# Redesigning a nanobody against LYR motif-containing protein 2

The target is LYR motif-containing protein 2 from Microgastrinae, possibly a single domain of it: MLNKISSSSMNLKQFLVRQQVITLYRNILRTIRKIPAKEDQNYFLDWARSEFKANKSITDEFAIKSLIVHGENSMKELEKNLNYSK

The starting nanobody, numbered sequentially rather than by an antibody scheme: QVQLQESGGGLVQAGGSLRLSCAASGNTSSINIMGWYRQAPGKEREFVAGIYAGMERYADSVKGRFTISRDNAKNTVYLQMNSLKPEDTAVYYCAAKSIGGAGRYWGQGTQVTVSS

In silico complex, binder last:
């Protein structure tokens, strides 16, 4: 007799989205640590914490993915300007 | 050197709106972070809003009422202030700096007065 277990598959999309959020946050923090001045690091840390906190309250996958794209674009712009500063 | 010139302040009734502008001139190519601070009589200067590319920050007291934006072609930052309250009465200062720079450039300030 085959035993059907169906509930675990419902979490795969949620797991993958959560991994994307975690990876993005880590990359943002890594980029922020490259900033020479602590005052500027604190500016971007406050921004990142605010964005991540707001993301924790959003349950809609499409809205979360839209915030991920916004974060990626913001990180790319920061990295670009850090290279110009050097 | 960078010079910052604010404009758009004035007297407005509670519930009203104002739009502040801050034009940057001089050696602006290194300016990355721009924003607004305010200082009410007898109080310390406090952060209002900041912008770096698409990264906007707001003080909790103004979230949902104020919107910061930047026109890179004009080197100008704007503060749209809606649903103004008497507590918003202050001198508003534009500020600018480069990432990693030691100091911050300040404008002269523009008075915003919100009457009940």
């Amino acid at each position: 007799m085959l035993n059907k277990i169906s509930s675990s598959s419902m979490n795969l999309k949620q797991f993958l989205v959560r991994q994307q959020v975690i990876t993005l946050y880590r990359n943002i923090l890594r980029t922020i640590r490259k900033i020479p001045a602590k005052e500027d690091q604190n500016y971007f840390l406050d921004w990142a914490r605010s964005e991540f906190k707001a993301n924790k309250s959003i349950t809609d996958e499409f809205a979360i993915k839209s915030l991920i794209v916004h974060g990626e674009n913001s990180m790319k712009e920061l990295e670009k300007n850090l290279n110009y500063s050097k | 050197q960078v010079q910052l010139q604010e404009s758009g302040g004035g007297l407005v009734q509670a519930g009203g709106s104002l739009r502040l502008s801050c034009a940057a001139s001089g050696n602006t190519s290194s300016i990355n972070i721009m924003g607004w601070y305010r200082q009410a009589p007898g109080k310390e200067r406090e952060f209002v809003a900041g912008i770096y590319a698409g990264m906007e920050r707001y003080a909790d007291s103004v979230k949902g009422r104020f919107t910061i934006s930047r026109d890179n072609a004009k080197n100008t930052v704007y503060l749209q202030m809606n649903s103004l309250k008497p507590e918003d009465t202050a001198v508003y200062y534009c500020a600018a700096k480069s990432i990693g720079g030691a100091g911050r450039y300040w404008g002269q300030g523009t008075q915003v007065t919100v009457s009940s």

Every structure and binding outcome here is a computer prediction, not a measurement.

## Y52F/R57S/G100L

In the nanobody's CDR2 loop, Tyr52 rests against the target's Phe44, Leu78 and Asn81 and hydrogen bonds to Asn81 and the Glu77 backbone. Binder Arg57 lies against target Tyr43, Asp46 and Trp47, with a salt bridge to Asp46. In CDR3, the Gly100 backbone hydrogen bonds to target Asp40. What happens when they become phenylalanine, serine and leucine?

Result: The mutant comes out ahead in the prediction and becomes the parent, the design on which further replacements are made.

Phe52 loses the tyrosine's hydrogen bonds but keeps its packing, adds target Tyr43 and Glu77 as neighbors, and makes a backbone hydrogen bond to Tyr43. Ser57 touches Tyr43 and hydrogen bonds to Asp46, while Leu100 reaches a new target patch of Pro36, Leu82 and Ser85. Elsewhere on the binder, Phe47 meets Tyr43 as Ile33 leaves it, and Lys63 pairs with Asp46, though the like-charged Asp60 also comes close. Burying more nonpolar surface may explain the gain, but no single replacement can take the credit.

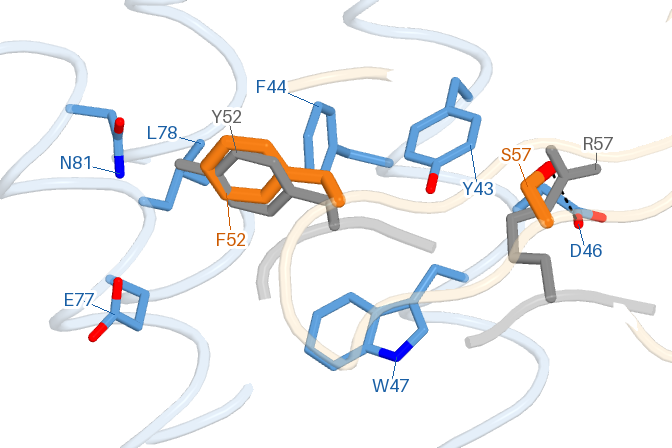
Y52F and R57S, with old side chains in gray, new ones in orange, and target residues including Tyr43, Phe44, Asp46 and Asn81 in blue. In every panel, a dashed line is a polar contact in that particular model; the text counts only contacts that most of the models share.

## S57R/R104K

The parent's Ser57 contacts target Tyr43 and Asp46, and its Arg104, in CDR3, forms a salt bridge with target Glu39. How does it fare with arginine back at 57 and lysine at 104?

Result: The pair is computed to be unfavorable, and the parent stays. The mutant has no reliable placement on the target, so its contacts are unknown. Arginine may be too long for the remodeled interface, or lysine may substitute poorly for arginine's broad charged group at 104.

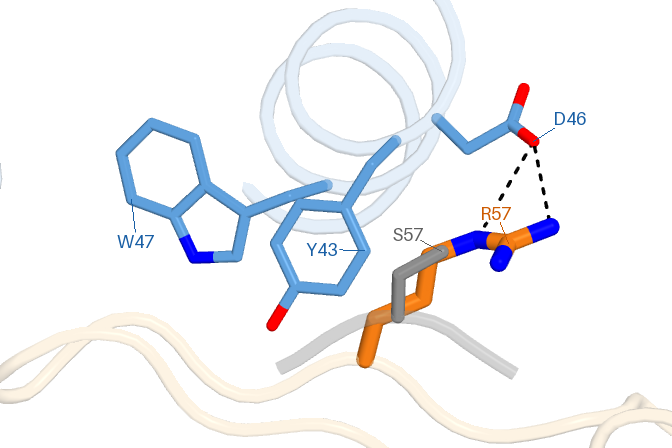
S57R beside target Tyr43, Asp46 and Trp47.

## G50A/S57Y/Y58W

In CDR2, Gly50 makes a backbone hydrogen bond to target Tyr43, Ser57 contacts Tyr43 and Asp46, and Tyr58 only grazes Asp46. What does enlarging all three do?

Result: These replacements are predicted to destabilize the complex severely and are dropped. No dependable binding geometry emerges. Crowding around target Tyr43 and Asp46 is plausible with two bulkier aromatic side chains, but the individual effects cannot be separated.

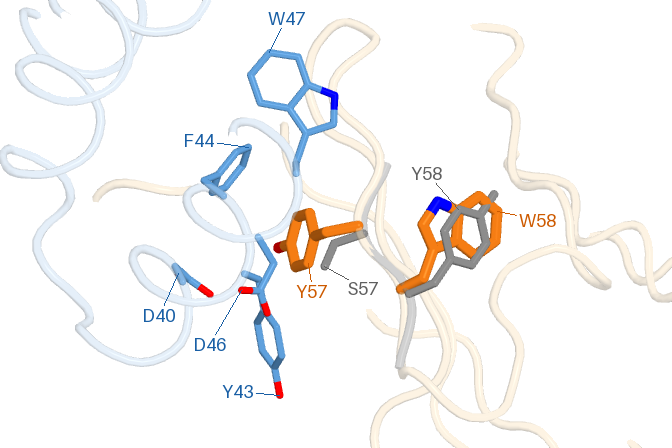
S57Y and Y58W near target Tyr43, Phe44, Asp46 and Trp47.

## E56T

Glu56 in CDR2 makes only glancing contact with target Tyr43 and Trp47. Does a shorter, uncharged threonine change anything?

Result: The replacement is computed to be roughly neutral, so the parent keeps Glu56. Thr56 brushes the same residues, and binder Asp60 no longer sits near target Asp46. Position 56 probably engages the target too lightly for this swap to matter.

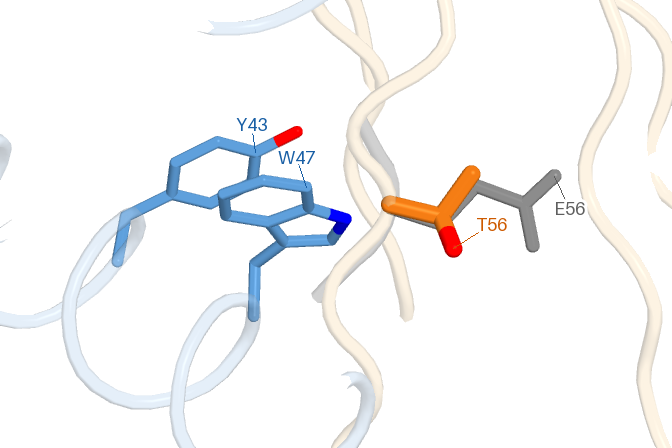
E56T next to target Tyr43 and Trp47.

## I51Q/Y58A/K97N

Binder Ile51 hydrogen bonds through its backbone to target Tyr43, and binder Tyr58 skims Asp46. In CDR3, Lys97 forms a salt bridge with target Asp40. What follows from glutamine, alanine and asparagine at these sites?

Result: This mutant comes out behind in the prediction and is set aside. Gln51 keeps the backbone bond, Ala58 has no lasting contact, and Asn97 makes a hydrogen bond to Asp40. Binder Ser57 gains contact with target Trp47, binder Lys63 bonds to target Ser50, and binder Arg104 picks up a salt bridge to Asp40. Losing lysine's charge beside an acidic patch may outweigh these additions, though the other replacements could contribute.

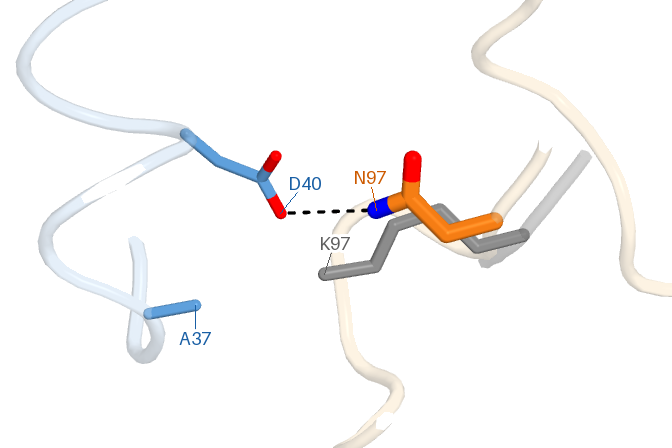
K97N with target Ala37 and Asp40.

## G50T/S57N

The parent's Gly50 and Ser57 both meet target Tyr43, and the serine also hydrogen bonds to Asp46. How do the larger, polar threonine and asparagine compare?

Result: They are computed to be strongly unfavorable, leaving the parent unchanged. With no trustworthy bound structure, the cause is uncertain. Every mutant that gives up Ser57 has so far lost ground, which hints that a small residue suits the spot, although each carried other replacements.

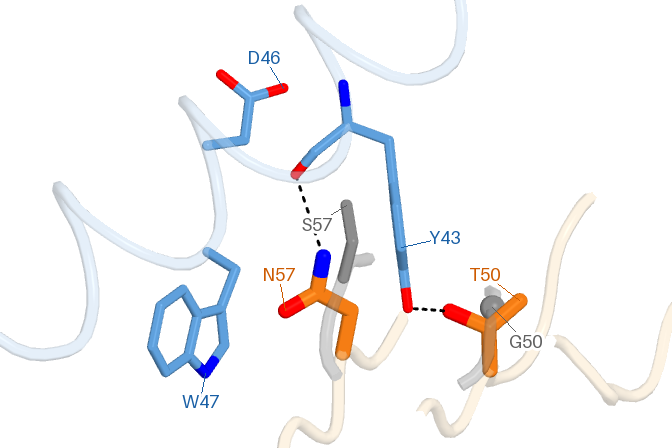
S57N and G50T around target Tyr43, Asp46 and Trp47.

## N32Q/L100Y

Asn32 in CDR1 hydrogen bonds to target Asn81, while binder Leu100 nestles against target Pro36, Leu82 and Ser85. What if the amide is lengthened to glutamine and the leucine becomes tyrosine?

Result: The mutant comes out far behind in the prediction and is not kept. Its position on the target is unresolved. An extra methylene could misalign the hydrogen bond, and a rigid ring could fit poorly where leucine sat.

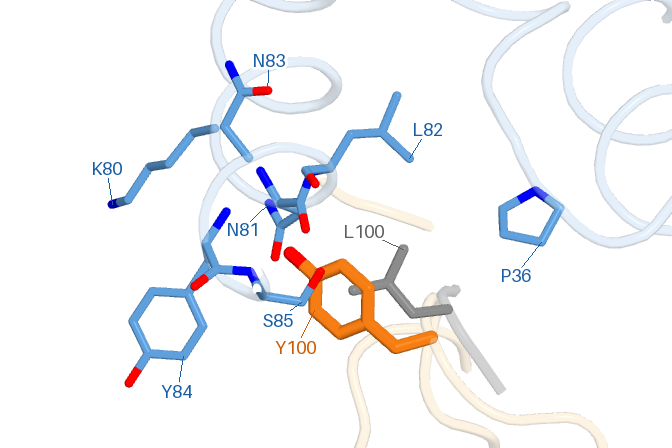
L100Y laid onto the parent's pose, near target Pro36, Leu82 and Ser85.

## A53K/M55V

In CDR2, Ala53 touches target Glu77. Nearby Met55 lies against target Phe44, Trp47 and Ser74 and makes a backbone hydrogen bond to Tyr43. What comes of a positive lysine at 53 and a branched valine at 55?

Result: The pair is predicted to destabilize the complex greatly, so the parent stands. No clear binding mode appears, and thus no evidence that lysine pairs with Glu77. Valine may lack the reach and flexibility that let methionine settle against aromatic rings, or lysine may be too large for its site.

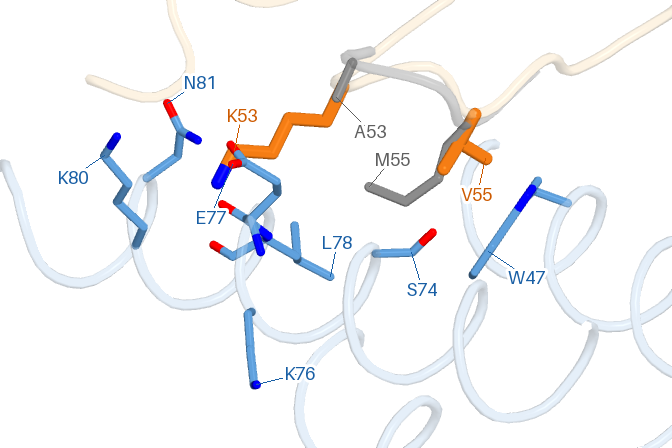
M55V and A53K laid onto the parent's pose, with target Trp47, Ser74, Glu77 and Leu78.

## Y58H/I99A

Binder Tyr58 has just a marginal contact with target Asp46, whereas Ile99 in CDR3 presses against target Ile35 and Phe44. What is the effect of histidine and alanine in their places?

Result: The combination is computed to be highly unfavorable and is discarded. Its bound arrangement is too uncertain to read. Trimming isoleucine to a methyl group probably removes useful hydrophobic packing, though a cost from histidine cannot be excluded.

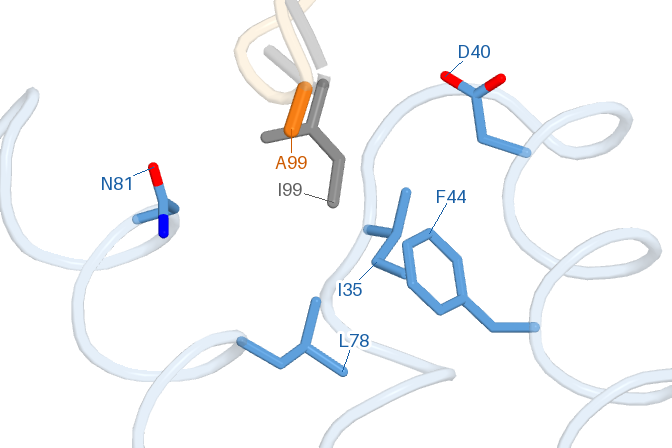
I99A laid onto the parent's pose, among target residues including Ile35 and Phe44.

## M55I/R104D

The parent's Met55 sits against target Phe44, Trp47 and Ser74, and its Arg104 pairs with target Glu39. How does the complex respond to isoleucine at 55 and aspartate at 104?

Result: In the prediction, this mutant comes out far behind the parent, which is retained. No credible complex is modeled. Aspartate would put a negative charge near Glu39, likely turning attraction into repulsion, and isoleucine branches close to the backbone, as valine does.

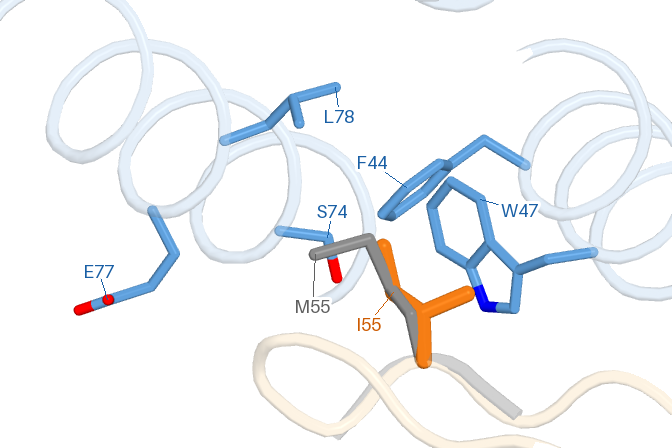
M55I laid onto the parent's pose, facing target Phe44, Trp47 and Ser74.

## L100Y

Binder Leu100 covers target Pro36, in a loop, and Leu82 and Ser85, on a helix. What does tyrosine do here when binder Asn32 is left alone?

Result: By itself, L100Y is predicted to destabilize the complex sharply, and leucine stays. Again the nanobody finds no convincing placement. This replacement is enough to account for the N32Q/L100Y outcome, leaving the effect of N32Q unknown. The patch seems to suit a compact aliphatic side chain better than a long ring with a polar tip.

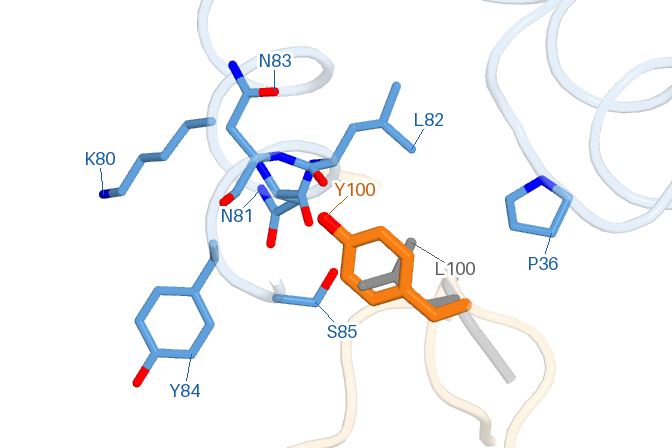
L100Y alone, laid onto the parent's pose beside target Pro36, Leu82 and Ser85.

## I51L

Ile51 in CDR2 engages target Tyr43 through a backbone hydrogen bond. Does it matter if its isomer leucine takes over?

Result: The swap is computed to be very unfavorable, and Ile51 remains. No well-defined complex results, and the parent's contacts do not explain why, since leucine offers the same backbone. Perhaps isoleucine's shape supports the conformation of CDR2.

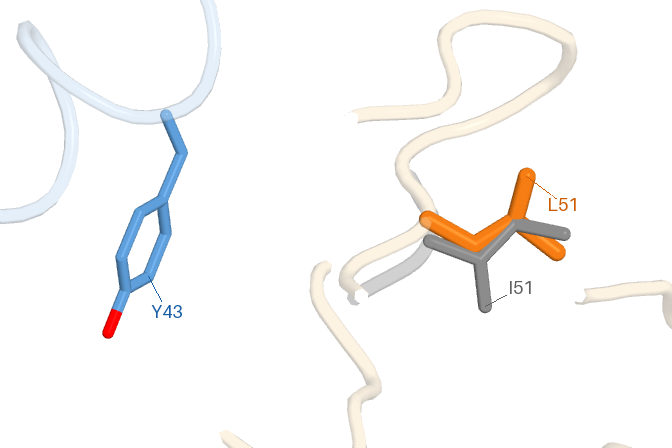
I51L alongside target Tyr43.

## M55I/I99M

Binder Met55 and Ile99 both touch target Phe44. The methionine also meets target Trp47 and Ser74, and the isoleucine meets Ile35. What happens when they trade identities?

Result: The exchange comes out far behind in the prediction and is not carried forward. It yields no reliable contacts to inspect. Since the composition is unchanged, shape at one or both sites apparently matters beyond hydrophobicity.

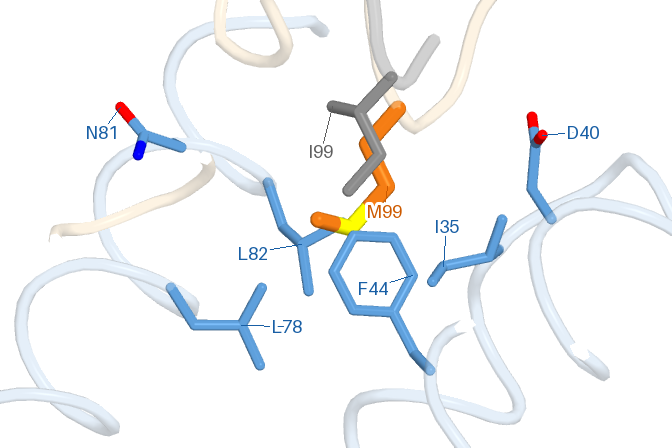
I99M amid target Ile35, Phe44, Leu78 and Leu82.

## G50V/Y58P

Binder Gly50 has no side chain and bonds to target Tyr43 through its backbone, while binder Tyr58 lightly brushes target Asp46. What do valine and proline bring to these CDR2 positions?

Result: Together they are predicted to stabilize the complex, and this mutant becomes the parent.

Val50 fits against target Tyr43 and Phe44, while Pro58 has no persistent target contact. The backbone hydrogen bonds from binder positions 50, 51, 52 and 55 to Tyr43 disappear, and framework Tyr37 bonds to it instead. Binder Ile33 now touches target Asp40, and the backbone of binder Gly54 bonds to target His70.

Valine plausibly gives the aromatic pair a nonpolar surface, and proline may stiffen the end of the loop. Position 50 evidently can hold a side chain, so the earlier losses with alanine and threonine may reflect their accompanying replacements.

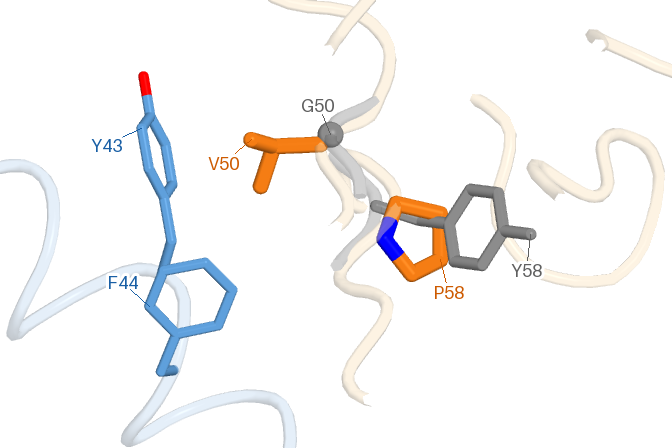
G50V and Y58P with target Tyr43 and Phe44.

## I33Y/F52Y/A53L

In the new parent, CDR1's Ile33 contacts target Asp40 and Phe44. Binder Phe52 lies among target Phe44, Glu77, Leu78 and Asn81, and binder Ala53 touches Glu77. How do two tyrosines and a leucine fare?

Result: The trio is computed to be strongly unfavorable, so the parent holds. The prediction settles on no firm arrangement. All three side chains grow, which may overfill a closely packed region. Tyrosine at 52 was accommodated in the starting design, so it need not be the cause.

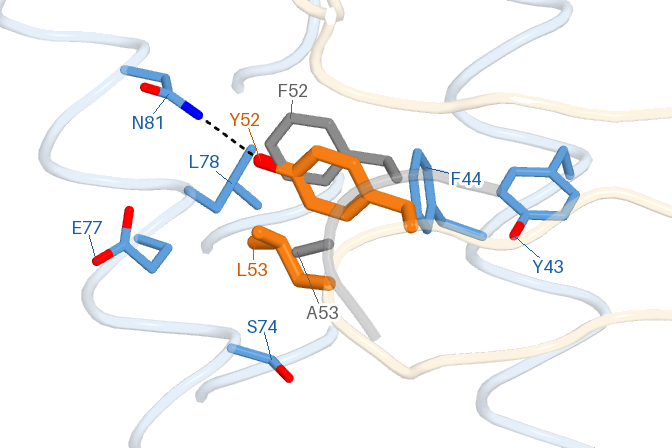
F52Y and A53L near target Phe44, Glu77, Leu78 and Asn81.

## G54Q

Gly54 in CDR2 makes a backbone hydrogen bond to target His70. What happens when it gains glutamine's long, polar side chain?

Result: The mutant comes out ahead in the prediction and is kept. Gln54 loses that hydrogen bond and only grazes target Trp47 and His70, while binder Lys97 adds packing against its salt bridge partner, Asp40. These contacts do not clearly explain the gain, though a subtle shift in how the loops sit is possible.

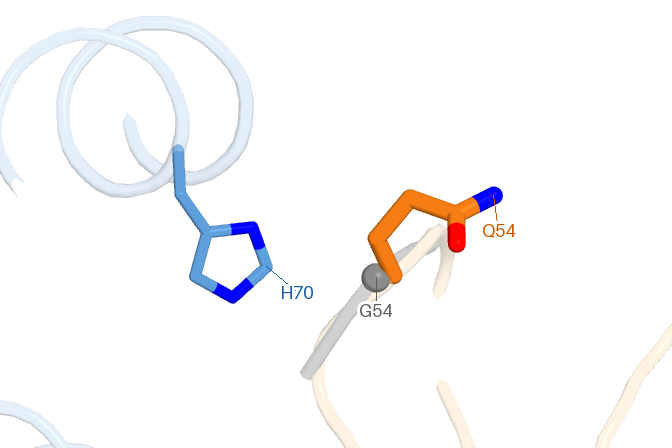
G54Q beside target His70.

## What the predictions favor

The best design carries G50V/Y52F/G54Q/R57S/Y58P/G100L. It comes out far ahead of the starting nanobody in the prediction, with a confidently modeled interface.

Its sequence: QVQLQESGGGLVQAGGSLRLSCAASGNTSSINIMGWYRQAPGKEREFVAVIFAQMESPADSVKGRFTISRDNAKNTVYLQMNSLKPEDTAVYYCAAKSILGAGRYWGQGTQVTVSS

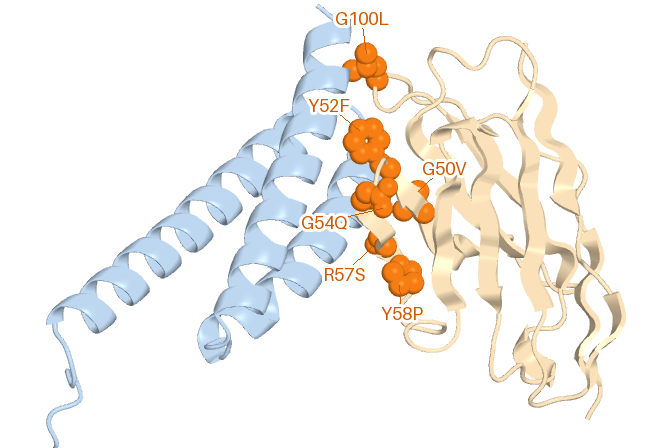
The whole final complex, with the target in pale blue, the binder in pale orange, and side chains that differ from the start as orange spheres.

The predictions favor a fitted hydrophobic surface over the target's helical residues Tyr43, Phe44, Trp47 and Leu78. The binder supplies it with aliphatic Ile33 and Val50, aromatic Phe47 and Phe52, and flexible Met55. In CDR3, Ile99 extends it to target Ile35, and Leu100 to target Pro36, Leu82 and Ser85.

Around that core, they favor positive side chains at binder positions 97 and 104, facing target Asp40 and Glu39. Hydrogen bonds run from binder Asn32 to target Asn81, from binder Tyr37 to target Tyr43, and from the binder's small Ser57 to the Tyr43 backbone. Glutamine is preferred to glycine at 54, for unclear reasons.

The clearest things to avoid in the binder are tyrosine at 100 and leucine at 51, each very unfavorable by itself in the predictions. Combined replacements argue more tentatively against branching at 55, larger residues at 53 and 57, replacing Ile99, and removing the positive charge at 97 or 104.